User: The target is large ribosomal subunit protein bL25 (rplY) from Marinomonas sp.: MSLSINAVARTQEGKGASRRLRNEGLVPAVIYGGETAPVSISFKDNELLKAVGTPGFLTGLVEVTVEGKTEQVLVKALQRHPSTGAVMHMDLQRAQADKAITTRVPLSFINAAQSEGVSKQGGRLTVESKLAEVRCLPANLPEVLTVDVIKGQLDQIFHLSDVILPEGVELVSLLKGEDHDQPIARIGKSKR

My starting design is an antibody Fv: VH: QVQLVQSGAEVKKPGASVKLSCKASGYTFTKYYINWVRQAPGKGLEWIARINPNSGKTYYNEKFKGRATLTADKSTSTAYMQLSSLRSEDTAVYFCARDTWYYDSGLYPEYFDYWGQGTTVTVSS VL: DIVMTQSPSSLSASVGDRVTITCKASQDISSYVAWYQQKPGKAPKALIYAASSLQSGVPDRFTGSGSGTDFTLTISSLQPEDFADYFCQQSYDTPYTFGGGTKVEIK

A model of the two together, with the target as the first chain:
Amino acid sequence: MSLSINAVARTQEGKGASRRLRNEGLVPAVIYGGETAPVSISFKDNELLKAVGTPGFLTGLVEVTVEGKTEQVLVKALQRHPSTGAVMHMDLQRAQADKAITTRVPLSFINAAQSEGVSKQGGRLTVESKLAEVRCLPANLPEVLTVDVIKGQLDQIFHLSDVILPEGVELVSLLKGEDHDQPIARIGKSKR
Amino acid sequence: QVQLVQSGAEVKKPGASVKLSCKASGYTFTKYYINWVRQAPGKGLEWIARINPNSGKTYYNEKFKGRATLTADKSTSTAYMQLSSLRSEDTAVYFCARDTWYYDSGLYPEYFDYWGQGTTVTVSS
Amino acid sequence: DIVMTQSPSSLSASVGDRVTITCKASQDISSYVAWYQQKPGKAPKALIYAASSLQSGVPDRFTGSGSGTDFTLTISSLQPEDFADYFCQQSYDTPYTFGGGTKVEIK
């Protein structure tokens, strides 16, 4: 699913300019990467708030239109105000259809309650990693990656190699070998 | 305190082999990878290979696969690199470097935080 | 292999100058970049890891930035001890690869 949002180019940059934009109901952002120079932009706060709340906006490809020109981007960083949660700044990376991208994708652990470790052995699933870093072409970017823990036993540790991967998707950590097969969850004794 | 102390300079003829050593101290040797990197005179750095000293598992740059052999001795906290079939383009300073990978430490991405002083290998006829 | 294209290859600067060195990766490598300083006849020393994190003991005039493909090392006010070679290194995938280096010389 392709999401889109409009932005305006901005000519002023820096701390002072960013504060003035936010006071005017605009959120500063930068589009970078690819073969072209970085572009400073801003979003209307109300439009960005709606977009951020839309599934797939923060984890998938987004079309950003600036002065009639559209670019595909990924949200790479998002700064929020620590007390209000308001978006204060965004970093956007250009995505090219024929070039691999690297980004973090949510992990979904399924069937824990039905596993013997949890249902019969008094265990509880503890998730140690909520995201996994992937490499893929933009068209292959999944919204979520699944870990099926149905066969989990008490004291079992699940690793990156237990993630179900769609075609064309690689886990970045595993590119460096099996020693990088990090734990992502475990079934441990439930504490009372 | 973390130190990597390398063996002395070597002069070799083409076709010979060399074995370099890297003695580690000041940390738990088996918890960090040791990498080998070389630098030809006036050139940049080139990664050769790495070893997990705990398991002995190795990963080689394809350019050196078949010629480079990494080993580690846990009892002496020493890593070794042997390079065979030497040629003049193998003339370089060879470094060992500690990789910050620590399986349960949370340090990621990795980098080389401590380097040995380097060993000069000269290959000439 | 991931190619790290570093620029400039050399520069001349005076004490007190702001110096900027860039590396561009041939593919998206996230934040898997470190920066090293090397003086003649010496081993490299780590300055920056994870693209922007400062190594312990390194002065805060050194800053790193970037993610994805474009990375920058900045020295905010060059000191006499900063005249050296600098290079980036990616640790995203093996073989690990280095930029070609930047020699920072006294003007």
């Amino acid at each position: 699913m392709s999401l889109s949002i409009n932005a305006v180019a901005r000519t002023q940059e820096g701390k002072g300019a960013s504060r003035r934009l936010r006071n005017e109901g605009l959120v500063p952002a930068v589009i970078y990467g690819g073969e072209t120079a970085p572009v400073s932009i801003s979003f209307k706060d109300n439009e960005l708030l709606k977009a951020v709340g839309t599934p797939g906006f923060l984890t998938g490809l987004v079309e950003v239109t600036v002065e009639g020109k559209t670019e595909q981007v990924l949200v790479k960083a998002l700064q929020r105000h620590p007390s209000t949660g308001a978006v204060m700044h965004m970093d956007l990376q250009r995505a090219q259809a024929d070039k691999a991208i690297t980004t973090r994708v949510p992990l979904s652990f399924i069937n824990a309650a039905q596993s013997e470790g949890v249902s019969k052995q008094g265990g509880r699933l503890t998730v140690e990693s909520k995201l996994a870093e992937v490499r893929c072409l933009p068209a292959n970017l999944p919204e979520v990656l699944t870990v099926d823990v149905i066969k989990g036993q008490l004291d079992q540790i699940f690793h990156l190699s237990d993630v179900i991967l769609p075609e064309g998707v690689e886990l970045v950590s595993l590119l460096k070998g099996e020693d990088h097969d990090q734990p992502i969850a475990r079934i441990g004794k439930s504490k009372r | 305190q973390v130190q990597l102390v390398q063996s002395g300079a070597e002069v070799k003829k083409p076709g010979a082999s060399v074995k370099l050593s890297c003695k580690a101290s000041g940390y738990t040797f088996t918890k960090y990878y040791i990498n080998w990197v070389r630098q030809a005179p006036g050139k940049g750095l080139e990664w050769i290979a790495r070893i997990n000293p705990n398991s002995g598992k190795t990963y080689y740059n394809e350019k050196f696969k078949g010629r480079a052999t990494l080993t580690a001795d846990k009892s002496t906290s020493t890593a070794y690199m042997q390079l065979s079939s030497l040629r003049s383009e193998d003339t370089a300073v060879y470094f060992c470097a500690r990789d910050t990978w620590y399986y349960d430490s949370g340090l990621y991405p990795e980098y080389f935080d401590y380097w040995g002083q380097g060993t000069t290998v000269t290959v000439s006829s | 292999d991931i190619v790290m294209t570093q620029s400039p290859s050399s520069l001349s600067a005076s004490v007190g100058d702001r110096v900027t060195i860039t590396c561009k990766a041939s593919q998206d490598i996230s934040s898997y970049v470190a920066w090293y300083q090397q003086k003649p006849g010496k081993a490299p020393k780590a300055l920056i890891y994870a693209a922007s994190s400062l190594q312990s003991g390194v002065p805060d005039r050194f800053t790193g930035s970037g993610s994805g493909t474009d990375f920058t090392l900045t020295i905010s006010s060059l000191q006499p001890e900063d005249f050296a070679d600098y290079f980036c290194q990616q640790s995203y995938d093996t073989p690990y690869t280095f930029g070609g280096g930047t020699k920072v010389e006294i003007k």

How does it sit?

Reply: All structures and effects here come from computation, not experiment. H: and L: mark the antibody's heavy and light chains, each numbered sequentially; target residues have no prefix.

The heavy chain meets a target loop, with H:Y33 hydrogen-bonding to D179 and H:W101 against H180, while H:E110 forms a salt bridge with nearby K176. The light chain covers neighbouring strand and helix residues, with L:Y92 nestled among T102, R135, V172 and L175.

User: What does H:G106P do in the first round?

Reply: H:G106, in CDR-H3, has no stable target contact. Predicted affinity is about unchanged, so the starting design remains the parent. Proline finds no partner either, and the loop appears to tolerate its rigidity.

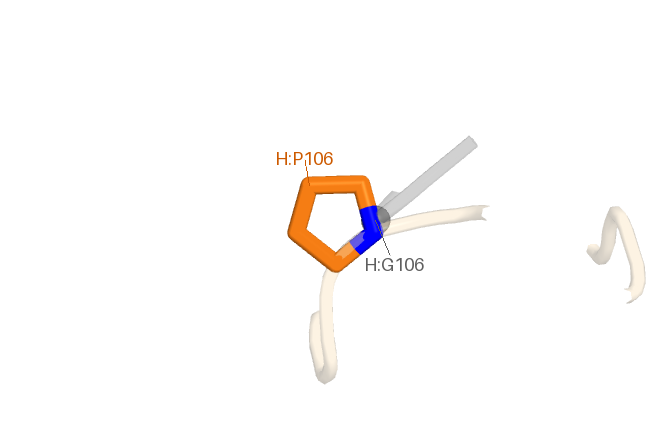
H:G106P, with no target residue near enough to draw; close-ups show old side chains gray, new ones orange and target residues blue. These views use one predicted model apiece and draw its polar contacts as dashes; the description keeps to bonds found in a majority of the models.

User: And L:D28H+L:S30H+L:D93F?

Reply: In CDR-L1, L:D28 pairs with K76 and hydrogen-bonds to Q93 and T102, while L:S30 bonds to E133. In CDR-L3, L:D93 pairs with R135. The predicted loss is large, and the parent stays. No reliable pose emerges. Replacing two acids that face positive charges with rings plausibly costs both attraction and fit, but no single mutation can be blamed.

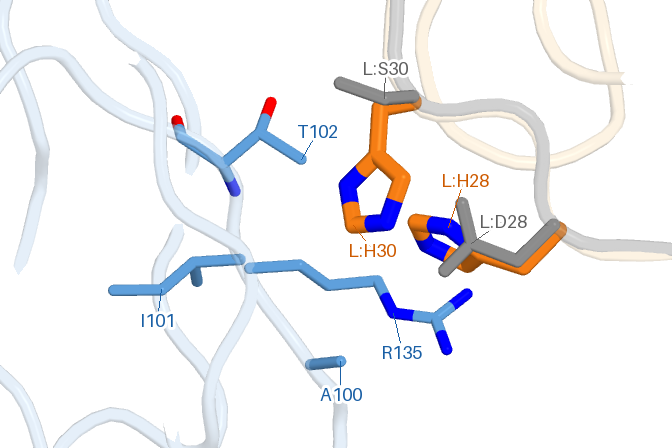
L:D28H+L:S30H near A100, I101, T102 and R135, with the old binder overlaid on the new pose.

User: What about H:Y102T+H:G106S?

Reply: Neither CDR-H3 residue steadily touches the target. Predicted affinity rises, making this the parent. The backbone of H:S106 hydrogen-bonds to Q182, while H:T102 makes no contact. A better-placed loop may be the reason, though the two contributions cannot be separated.

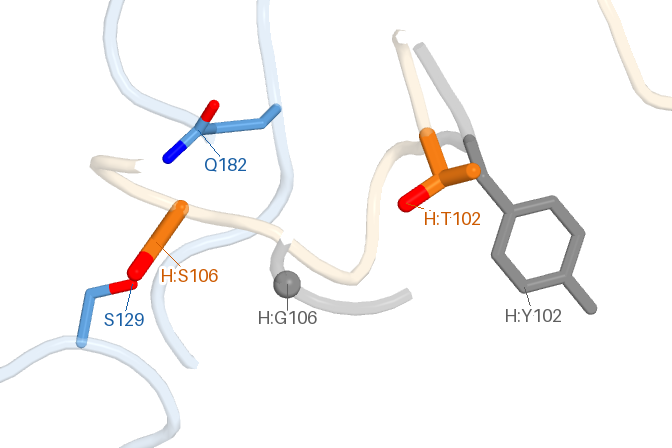
H:Y102T+H:G106S near S129 and Q182, with the old binder overlaid on the new pose.

User: How does H:K57R+H:W101Y+H:L107G+L:D93E fare?

Reply: H:K57, in CDR-H2, pairs with E178. H:W101 rests on H180, H:L107 lies against R104 and L131, and L:D93 now only grazes R135, L175 and K176. The result is a predicted gain, and all four carry forward.

H:R57 and H:Y101 keep the same partners, and H:G107 loses contact. L:E93 forms a salt bridge with R135 and leans on L175; nearby, L:Q27 bonds to R135 and L:T94 to the L175 backbone. Glutamate's longer reach may help, but this round does not isolate it.

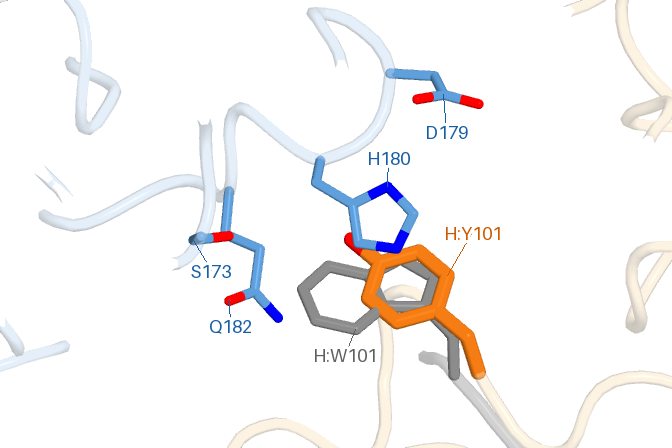
H:W101Y beside S173, D179, H180 and Q182.

User: What happens with H:Y33S?

Reply: This CDR-H1 tyrosine sits against D179. The predicted effect is neutral, so the parent stands. Serine only brushes D179, but new contacts from H:Y59 and H:Y103 may compensate.

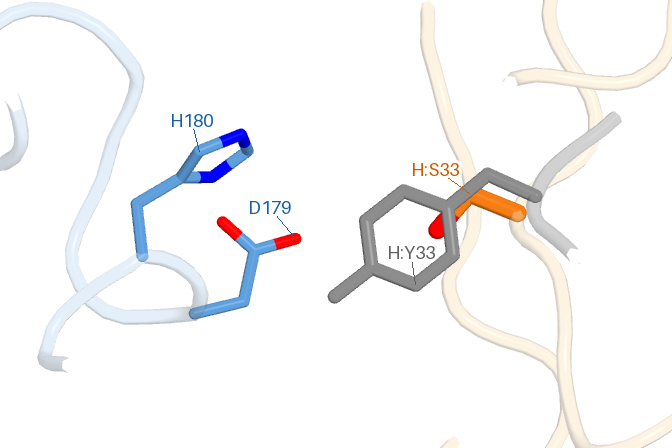
H:Y33S beside D179 and H180.

User: And H:I34M+H:S105P?

Reply: Neither H:I34 in CDR-H1 nor H:S105 in CDR-H3 has a steady partner. Predicted affinity holds level, and neither mutation is kept. H:M34 makes no contact, while H:P105 meets E128 and P183. H:E110 loses its packing against K176 and H180, possibly offsetting that addition.

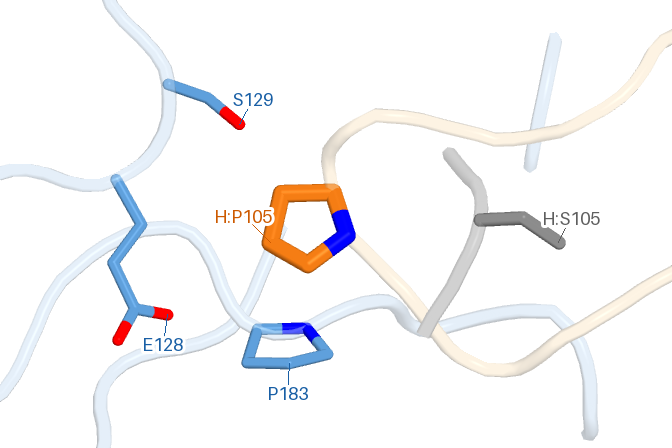
H:S105P near E128, S129 and P183, with the old binder overlaid on the new pose.

User: What of H:S55T+H:Y101W+H:D104E+L:S31N?

Reply: Only H:Y101 engages the target, at H180. This variant is expected to bind about as well as the parent, which stays. Tryptophan also rests on H180 and the other three remain unengaged, so the mutated sites offer the target little that is new.

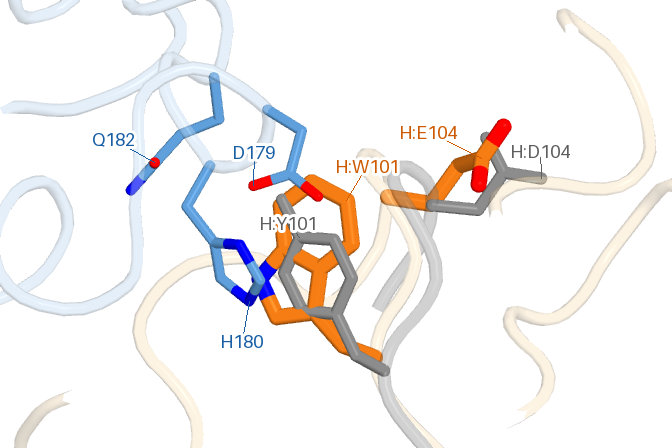
H:Y101W+H:D104E with D179, H180 and Q182.

User: And just H:S55T+H:D104E?

Reply: These residues, in CDR-H2 and CDR-H3, lack stable contacts. There is no appreciable predicted change, and the parent is retained. H:T55 finds no partner and H:E104 merely skims Q182, probably too lightly to matter.

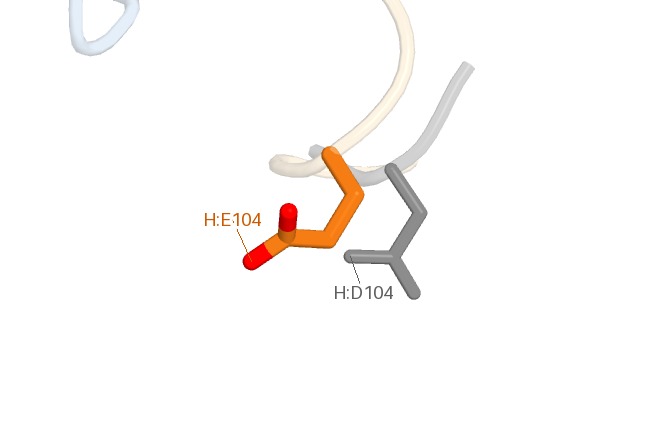
H:D104E, with no target residue close enough to show.

User: What does H:Y101W+H:Y111W do?

Reply: H:Y101 lies against H180; H:Y111, also in CDR-H3, has no steady contact. The predicted effect is slightly positive, and this becomes the parent. H:W101 spans H180 and Q182, and H:E110 regains a salt bridge with K176. The broader ring may help, but it brought no gain in the earlier combination, so H:W111 could contribute indirectly despite making no contact.

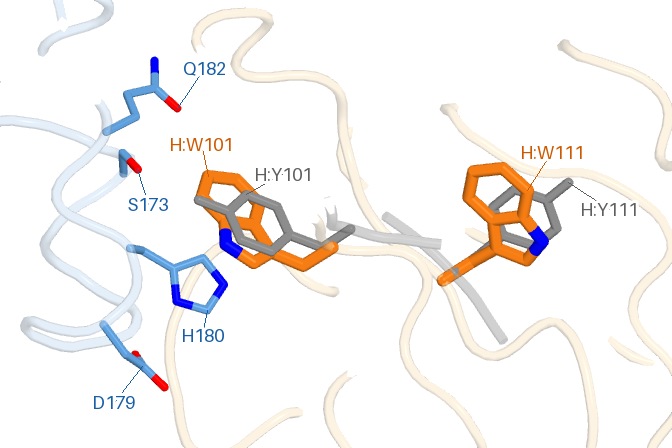
H:Y101W+H:Y111W with S173, D179, H180 and Q182.

User: How about H:D104E+L:S31N?

Reply: Neither H:D104 nor L:S31, in CDR-L1, holds on to the target. Predicted affinity hardly moves, leaving the parent in place. The replacements make no contacts either. Packing against Q182 shifts from H:W101 to H:S106, perhaps an even trade.

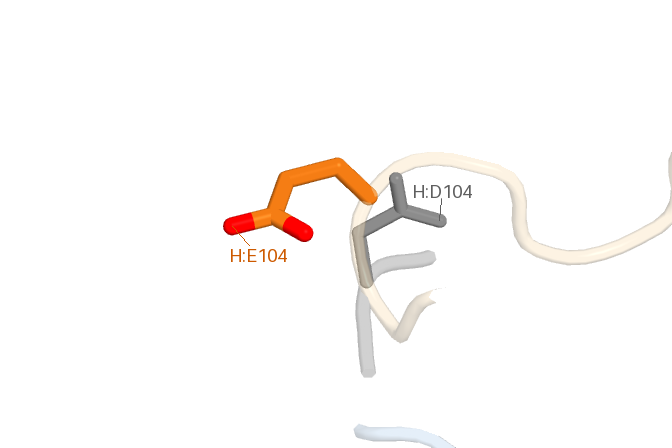
H:D104E, with no target residue within drawing range.

User: And H:R57K+H:W111Y+L:Y92W?

Reply: Neither heavy-chain residue has a steady contact in this parent. L:Y92, in CDR-L3, hydrogen-bonds to T102 and fits against it, R135, V172 and L175. The variant is expected to be a much weaker binder and is dropped.

It cannot be placed with confidence, so its contacts are unknown. Both heavy-chain mutations restore residues that earlier parents tolerated, which points to L:Y92W without proving it. Tryptophan is bulkier and lacks tyrosine's hydroxyl.

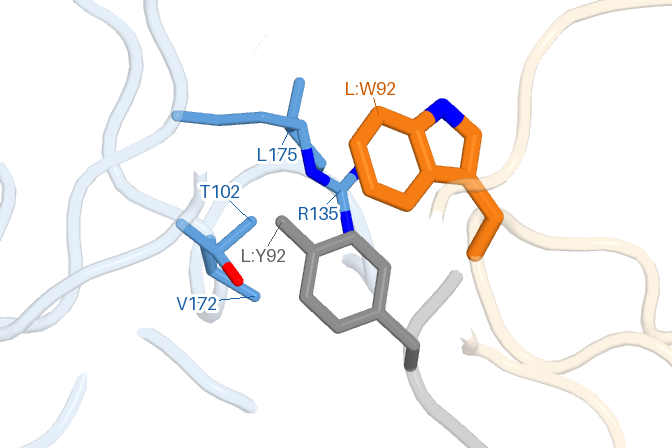
L:Y92W among T102, R135, V172 and L175.

User: What does H:D104E do alone?

Reply: The aspartate has no stable partner. Neither a gain nor a loss is predicted, so the parent continues. Glutamate is also unengaged, suggesting that extra length reaches nothing useful here.

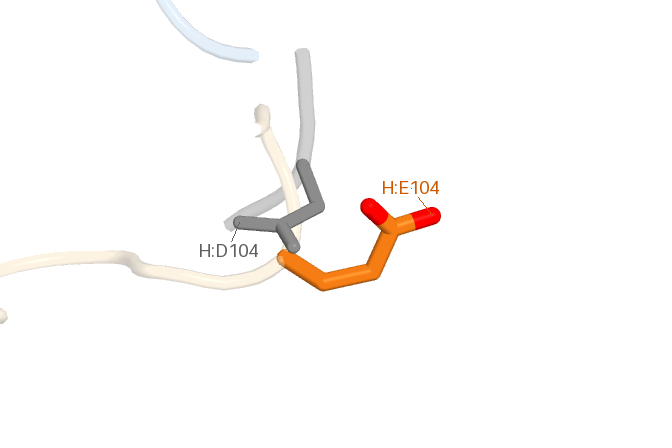
H:D104E, without any target residue near enough to appear.

User: And H:D104E+H:S105P?

Reply: Both original residues lack steady contacts. Predicted affinity stays about the same, and the pair is not adopted. H:E104 grazes Q182 and H:P105 meets P183, but H:Y33 loses H180 and H:W101 loses Q182, which may cancel any benefit.

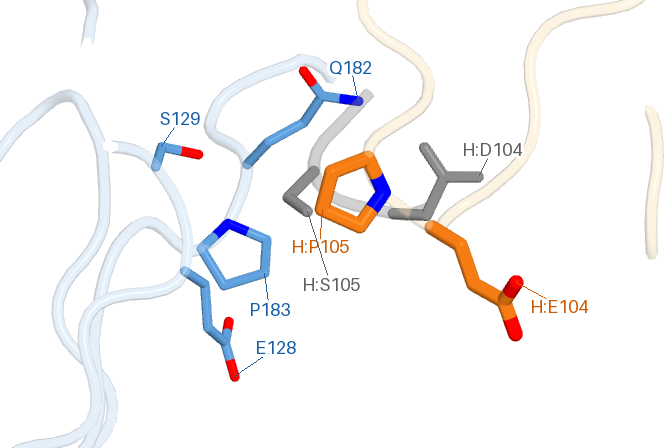
H:D104E+H:S105P near E128, S129, Q182 and P183.

User: What about H:D104N?

Reply: H:D104 again starts without a target contact. The predicted effect is negligible, and the parent is unchanged. Asparagine makes none either, so the charge here seems to matter little.

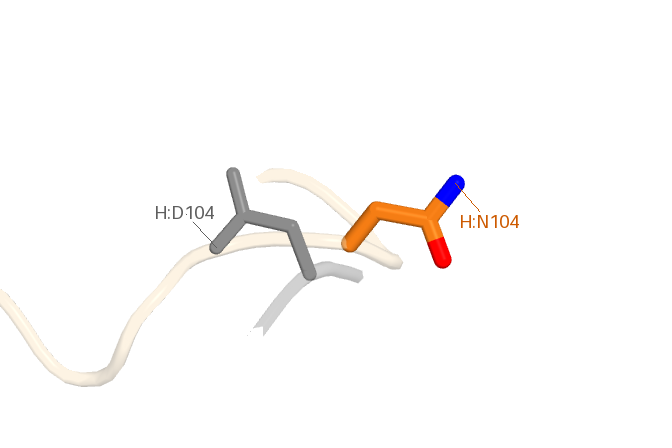
H:D104N, with no target residue close enough to draw.

User: Which design comes out best overall?

Reply: The one carrying H:K57R+H:Y102T+H:G106S+H:L107G+H:Y111W+L:D93E, with H:W101 restored: VH: QVQLVQSGAEVKKPGASVKLSCKASGYTFTKYYINWVRQAPGKGLEWIARINPNSGRTYYNEKFKGRATLTADKSTSTAYMQLSSLRSEDTAVYFCARDTWTYDSSGYPEWFDYWGQGTTVTVSS VL: DIVMTQSPSSLSASVGDRVTITCKASQDISSYVAWYQQKPGKAPKALIYAASSLQSGVPDRFTGSGSGTDFTLTISSLQPEDFADYFCQQSYETPYTFGGGTKVEIK

It is expected to be a far stronger binder than the start, and its modelled interface is moderately confident.

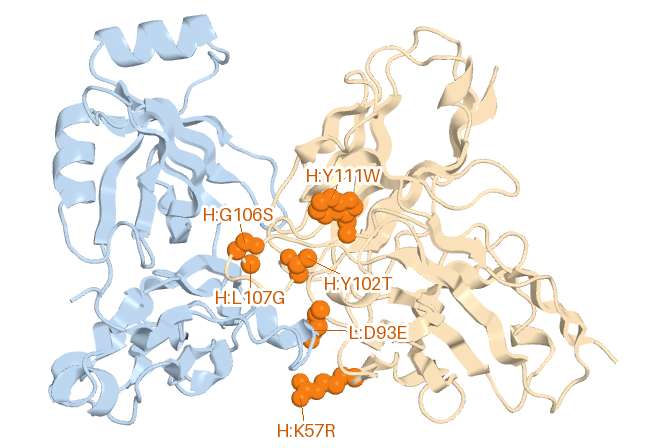
The final complex, with the target pale blue, the binder pale orange and side chains that differ from the start as orange spheres.

User: So what does this target want from a binder?

Reply: Along the strands, the predictions favor acidic and small polar side chains: L:D28 by Q93 and T102, L:S30 by E133, and L:E93 opposite R135. They also favor tyrosines that both pack and hydrogen-bond, L:Y32 at E133 and V172, and L:Y92 among T102, R135, V172 and L175.

From K176 to P183, they favor an aromatic against H180, as H:W101 provides, and complementary charges, with H:E110 at K176 and H:R50 at D179. Those charges and L:Y32 are supported only by modelled contacts, since none is mutated. The CDR-H3 residues H:T102, H:S106, H:G107 and H:W111 accompany predicted gains, though only in combinations.

Varying H:D104 or adding proline at H:S105 offers little. The changes to avoid are bulky rings in place of L:D28, L:S30 and L:E93 together, and probably a larger ring at L:Y92.